# A nanobody against a Haloarchaeobius transcriptional regulator

A tyrosine on one of the target's helices stood out at this site, surrounded by both loop and framework residues of the starting nanobody. The target was a predicted transcriptional regulator from Haloarchaeobius. All structures and binding effects here were computed, not measured in a laboratory.

Target sequence: MASQRDADGEPFRVRLESADEFYQRIDGGTADALSVRSEAELARLFAPANVRLLRELGSDEPTTVADLAGVLDRDEDEIADALNVLERFGLVRVDPDENGRVERAAVRYDSVEISIPLE

Starting nanobody: QVQLVESGGGLVQTGDSLRLSCAASGRTSIIYEMGWFRQAPGKERELVAAISFLSDSTYYADFAKGRFTISRDNAKNMLYLRMSSLKPEDTAVYYCAAYTPDPDSRPGRFKSYWGQGTQVTVSS

Here is the predicted structure of the unmutated complex.
């Protein structure tokens, strides 16, 4: 079996929507898209540094925090903090070390699709 | 998974204040948003307030603006709803909800968790 990537090739979906729209849509208790409430939150989550981090992780193998820090020329603590945020929103999967700090991370999808309704 | 337990409901009078609490346990590290909902008998459940864990931005239903305040204490895994200037129309069961990615599904799937609810009754 290939790495832990989604075999369907489905993108990670993100939707900009109001709280009312989201809570009406998630009536069954599950959703197929990350729901983001504001343009500022969308921009914060997908700030350039986070996008570069996700793109580096998009390779075929999990990458350690040390490797990411070296490739991206960023501090390991900064990388670990960013990965914890991205994991909270489902964008990455992390593996901790024995102290509970992020040691490795991976993405399990090939692309991100962002839907911004204009109506 | 995630378990949510509400407390702090009760019988109060018009004009009173009340603070609801919601204790979260389990896999709380992946909660990205929490909120309070309410449901009066014979009515649909409706959003009261929500808070984003990305920015701590808050969202309020129109009836709650100026009277209710949502807040959280991340260290204690607690969500709060402070309700002031209570009216009989605020009588309902209040539910705490949390939203997470679904760690057992493909990426991009999300799920919600709900508490059992706490009754708030506001008398005239």
């Amino acid at each position: 079996m290939a790495s832990q990537r989604d075999a369907d090739g489905e993108p990670f979906r993100v939707r900009l929507e109001s709280a009312d729209e989201f809570y009406q849509r998630i009536d069954g208790g599950t959703a197929d898209a990350l729901s983001v409430r504001s343009e500022a939150e969308l921009a914060r989550l997908f700030a350039p540094a986070n996008v570069r981090l996700l793109r580096e992780l998009g390779s075929d193998e999990p990458t350690t925090v040390a490797d990411l820090a070296g490739v991206l020329d960023r501090d390991e603590d900064e990388i670990a903090d960013a990965l914890n945020v991205l994991e909270r929103f489902g964008l990455v999967r992390v593996d901790p070390d024995e102290n509970g700090r992020v040691e490795r991370a991976a993405v399990r999808y090939d692309s991100v699709e962002i839907s911004i309704p204009l109506e | 998974q995630v378990q949510l337990v509400e407390s702090g409901g009760g019988l109060v009078q018009t004009g009173d204040s009340l603070r609801l609490s919601c204790a979260a346990s389990g896999r709380t590290s992946i909660i990205y948003e929490m909120g309070w909902f309410r449901q009066a008998p014979g009515k649909e459940r409706e959003l009261v307030a929500a808070i984003s864990f990305l920015s701590d931005s808050t969202y309020y239903a129109d009836f709650a603006k100026g009277r209710f305040t949502i807040s959280r204490d991340n260290a204690k895994n607690m969500l709060y709803l402070r309700m002031s200037s209570l009216k009989p129309e605020d009588t309902a069961v209040y539910y705490c909800a949390a939203y997470t990615p679904d760690p057992d599904s493909r990426p991009g799937r999300f799920k919600s968790y709900w508490g059992q609810g706490t009754q708030v009754t506001v008398s005239s």

Numbering runs sequentially along each chain, not by an antibody scheme. Each round made substitutions in the incumbent, the best nanobody up to that point.

## CDR3 and the edge of CDR2

Round 1 changed F to Y at position 110. Judged against the incumbent, the predicted hold on the target was far looser. Binder F110 had rested against target F12, A33 and L34, with a backbone hydrogen bond to A31. Tyrosine kept these contacts and added a bond to the target's F89 backbone. Burying a hydroxyl among nonpolar groups may have cost more than that bond returned.

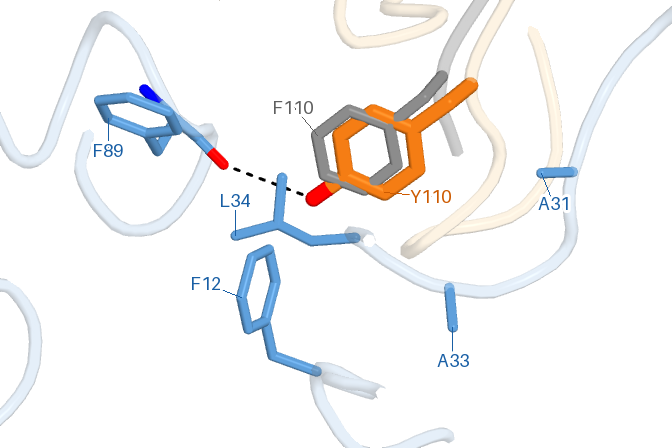
F to Y at position 110 near target F12, A33, L34 and F89, with the old side chain gray, the new one orange and target residues blue. The close-ups each come from a single predicted structure, whose polar contacts are dashed; the text follows the consensus of the predictions, so the two can differ.

Round 2 changed L to T at position 54 and F to L at position 110. Predicted affinity was lower. Threonine hydrogen-bonded to target E41 but gave up leucine's packing on R44. Binder L110 kept its backbone bond while leaving target F12, A33 and L34 for F22. Either smaller side chain could have been responsible.

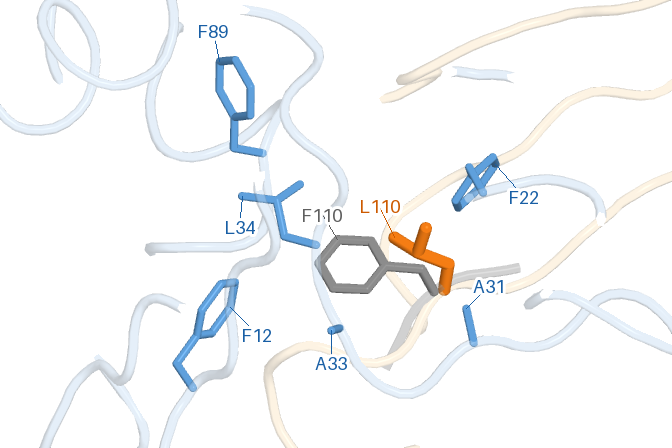
F to L at position 110, with target F12, F22, A33 and L34.

Round 3 changed K to Y at position 111. The computed binding call was essentially no change, and the starting design remained the incumbent. Lysine had only grazed target G29 and T30, whereas tyrosine lay against F22, Y23 and I26. The pose shifted and packing was lost elsewhere, including binder F53 on target R88, perhaps offsetting the new contacts.

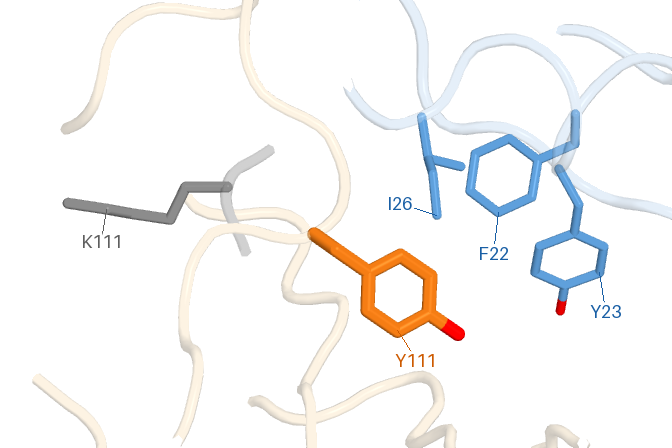
K to Y at position 111 near target F22, Y23 and I26, with the old binder laid onto the new pose.

## CDR1, CDR2 and the CDR3 backbone

Round 4 changed Y to Q at position 32 and S to R at position 52. The modelled interaction benefited, and this variant became the incumbent. Binder Q32 gave up tyrosine's contact with target L34, stayed on F89 and bonded to the R88 backbone. Binder R52 turned serine's hydrogen bond with target E41 into a salt bridge and reached the S35 backbone, although it lay near the like charge of target R37. The new polar bonds plausibly helped, but neither substitution was isolated.

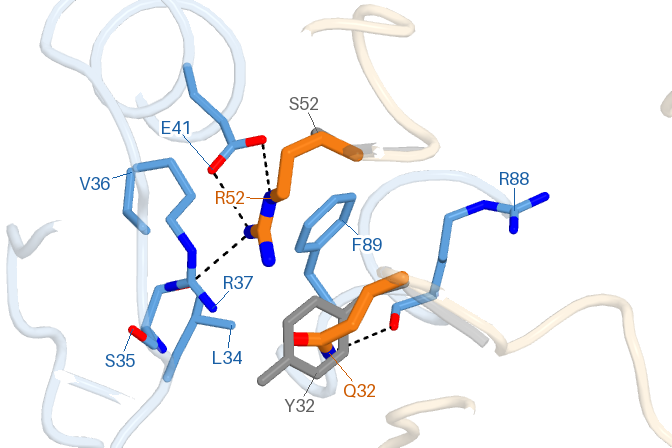
Y to Q at position 32 and S to R at position 52, with target S35, R37, E41 and R88.

Round 5 changed I to R at position 31 and F to Y at position 110. The predicted hold was far looser than the incumbent's. Binder I31 had bonded through its backbone to target R88, and F110 had occupied the patch around target F12 and L34. The variant could not be placed reliably, so its contacts offered no explanation, though round 1 made the tyrosine a suspect.

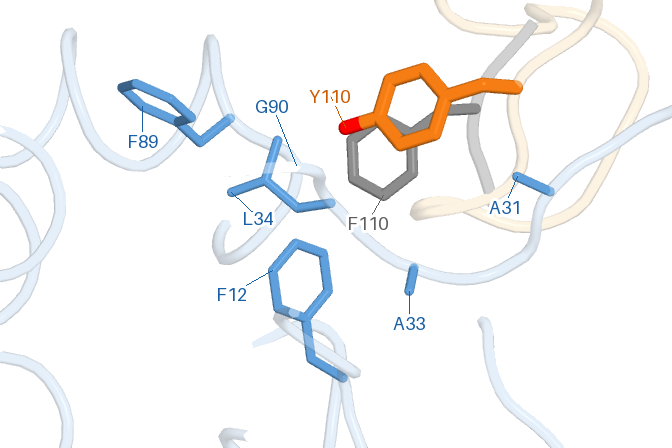
F to Y at position 110, with target F12, L34, F89 and G90.

Round 6 changed E to A at position 33 and G to P at position 108. Expected affinity was much lower. Alanine touched target F22 but lost glutamate's hydrogen bond to Y23 and salt bridge with R37. Proline, which has no backbone NH, met target F12 and lost glycine's backbone bond to target A33. Either loss of polar pairing could have mattered.

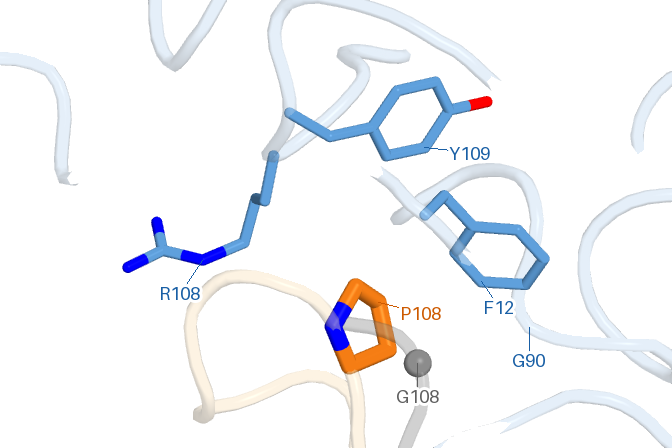
G to P at position 108, beside target F12, R108 and Y109.

Round 7 changed P to V at position 107. The predicted call was about even, so proline stayed. Valine left target R108 and Y109 for E10 and P11 and made a backbone bond to R13. Meanwhile binder G108 lost its bond to target A33, suggesting that one attachment was traded for another.

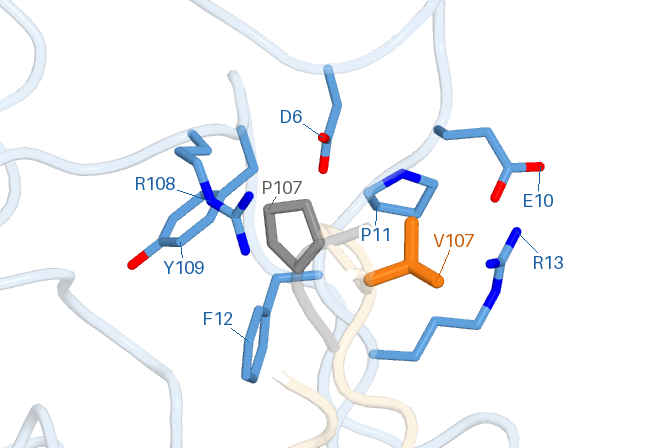
P to V at position 107, among target E10, P11, R13, R108 and Y109.

Round 8 changed I to Q at position 31. The computed interaction suffered badly. The backbone bond to target R88 survived, so the residue's own contacts did not explain the drop. Nearby, binder R27 lost a salt bridge with target E87, and binder Q32 lost its bond to R88. Isoleucine may have helped hold CDR1 in shape.

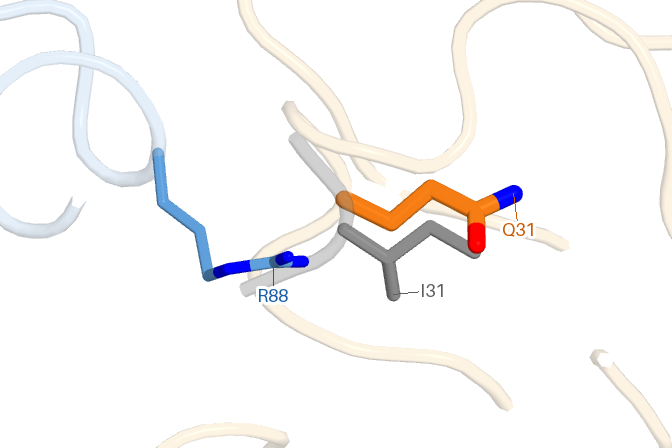
I to Q at position 31, next to target R88.

## The target's aromatic patches

Round 9 changed Y to N at position 99. The modelled hold was neither appreciably firmer nor looser, and the substitution was not kept. Tyrosine's packing on target F22, Y23 and I26 gave way to a hydrogen bond with Y23, while binder S112 regained a backbone bond to target G29. These bonds may have compensated for the missing ring.

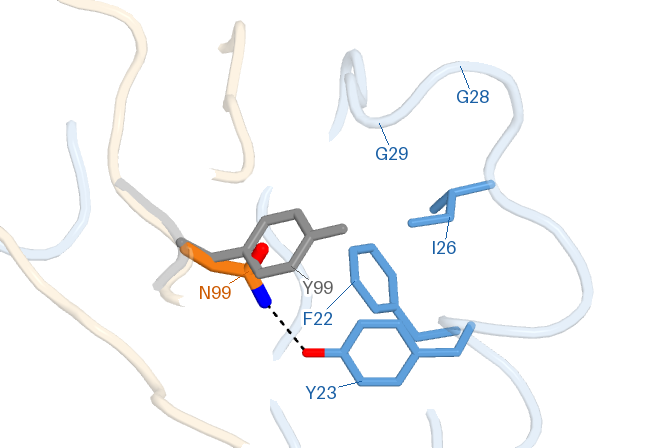
Y to N at position 99, facing target F22, Y23 and I26.

Round 10 changed F to Y at position 110, alone on the round 4 incumbent. Predicted affinity was much lower. This time tyrosine left the target's F12 patch and the A31 backbone bond, touching F22 and bonding to the S35 backbone instead. Binder G108 also lost its bond to target A33. The geometry differed from round 1, but both results suggested a patch poorly suited to a hydroxyl.

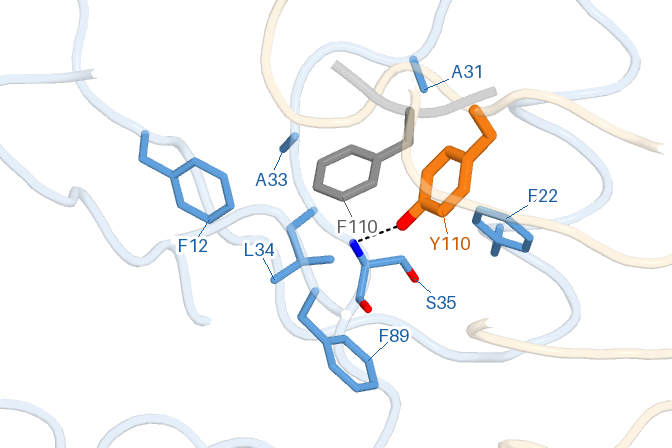
F to Y at position 110, with target F12, F22, A31 and S35.

Round 11 changed R to S at position 27 and Y to N at position 99. The computed binding call was a large loss. Serine made no lasting contact where arginine had paired with target E87, and asparagine kept only F22 of tyrosine's target partners. Since N99 alone had been neutral, the lost arginine was the likelier cause, at least in this combination.

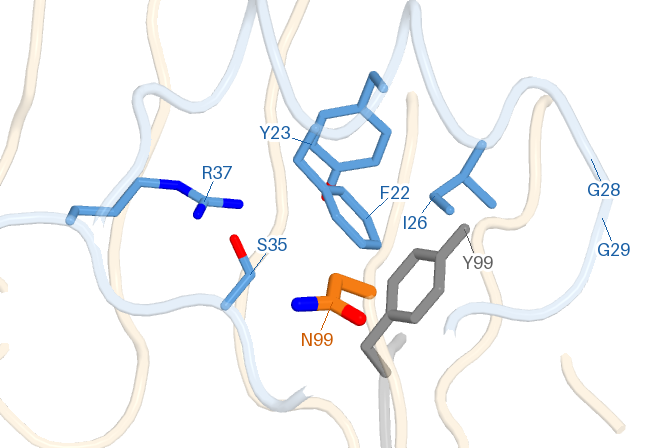
Y to N at position 99, near target F22, Y23, I26 and R37.

Round 12 changed Q to Y at position 32 and F to L at position 110. The predicted interaction suffered. Binder Y32 returned to target L34 and F89 without the bond to R88. Leucine kept its bond to target A31 but again left F12, A33 and L34 for F22. This echoed round 2, although leucine was not tested alone in either.

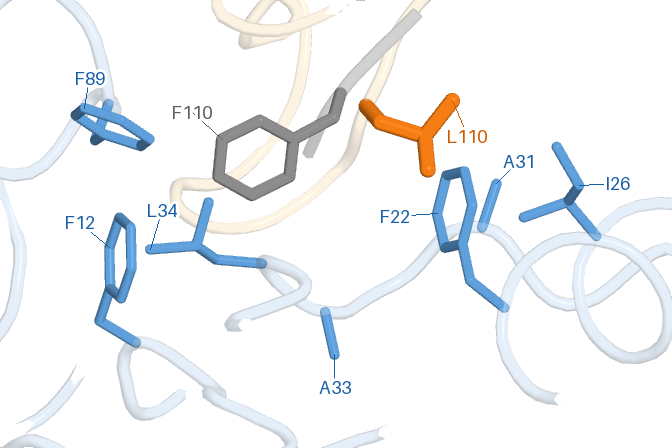
F to L at position 110, among target F12, F22, A31 and L34.

## Around the target's E41 and D32

Round 13 changed R to Y at position 52. The predicted hold was firmer, and the variant became the incumbent. Tyrosine gave up the salt bridge but kept the bond to the target's S35 backbone and lay against R37, E41 and F89. Binder S55 and S57 now hydrogen-bonded to target E41. A neutral ring probably relieved repulsion from target R37 while the serines satisfied the acid.

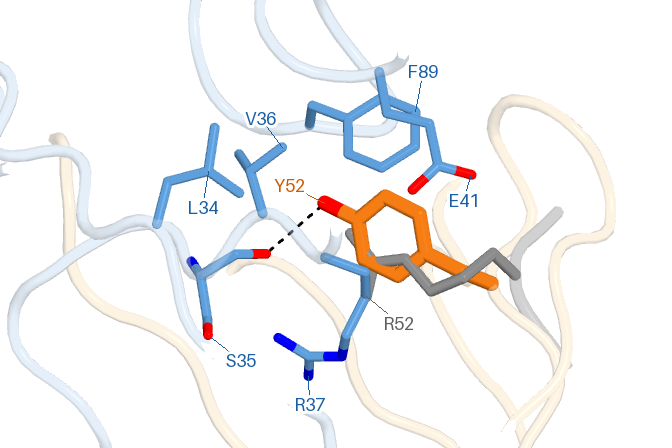
R to Y at position 52, with target S35, R37, E41 and F89.

Round 14 changed Q to E at position 32 and Y to W at position 52. Modelled affinity was much lower. Glutamate formed a salt bridge with target R88 but could not donate glutamine's hydrogen bond to that residue's backbone. Tryptophan kept tyrosine's packing partners and bonded to target E41 instead of S35. The pose shifted, and binder E33 and L47 stopped packing on target Y23. Added bulk or the lost backbone bonds could have been to blame.

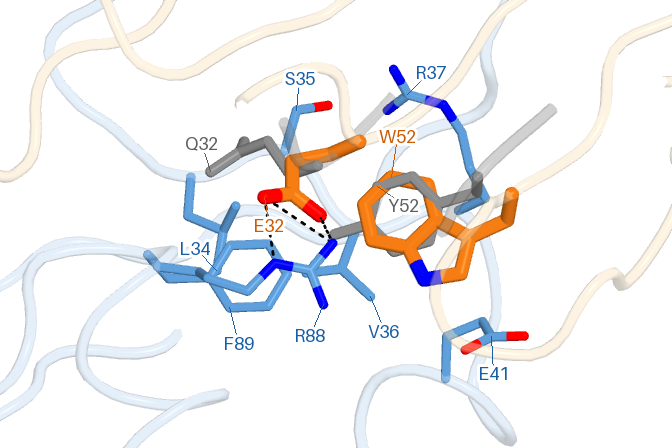
Q to E at position 32 and Y to W at position 52, with target S35, E41, R88 and F89.

Round 15 changed R to K at position 109. The predicted binding call was a loss, and arginine stayed. Both side chains lay against target D32, so the direct contact did not explain the result. Other contacts rearranged, with binder F110 leaving target F12, which hinted at a change in how CDR3 sat.

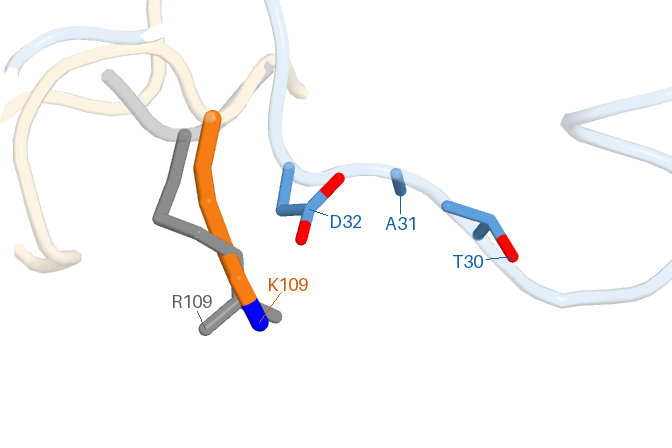
R to K at position 109, beside target T30, A31 and D32.

## The whole interface

The best design came from round 13 and was predicted to bind far better than the start. Its net substitutions were Y to Q at position 32 and S to Y at position 52.

Final nanobody: QVQLVESGGGLVQTGDSLRLSCAASGRTSIIQEMGWFRQAPGKERELVAAIYFLSDSTYYADFAKGRFTISRDNAKNMLYLRMSSLKPEDTAVYYCAAYTPDPDSRPGRFKSYWGQGTQVTVSS

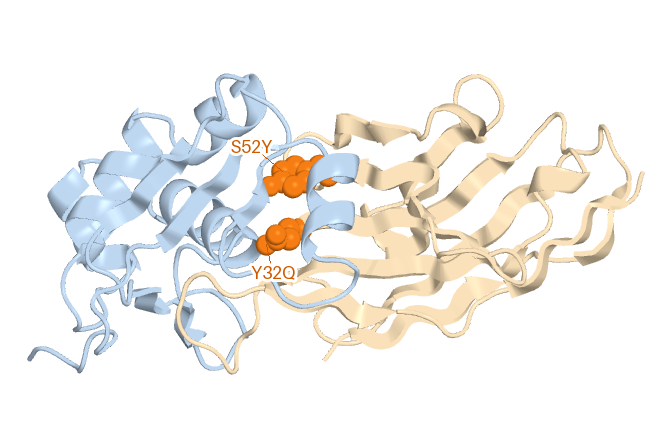
The final complex, with the target pale blue, the binder pale orange and side chains that differ from the start as orange spheres.

In CDR3, the predictions favored phenylalanine at 110 against target F12, A33 and L34, with arginine at 109. In CDR2, they favored tyrosine at 52, reaching the target's S35 backbone without bringing positive charge to R37. In CDR1, they favored isoleucine at 31 and probably arginine at 27, opposite target E87. Support for binder Q32, E33 and G108, all hydrogen-bonding partners, came only from paired substitutions. Positions 99, 107 and 111 each tolerated the alternative tried.

The models argued most clearly against tyrosine at 110 and glutamine at 31, and less strongly against lysine at 109. Leucine at 110 and tryptophan at 52 also looked best avoided, though each was only tried alongside another change.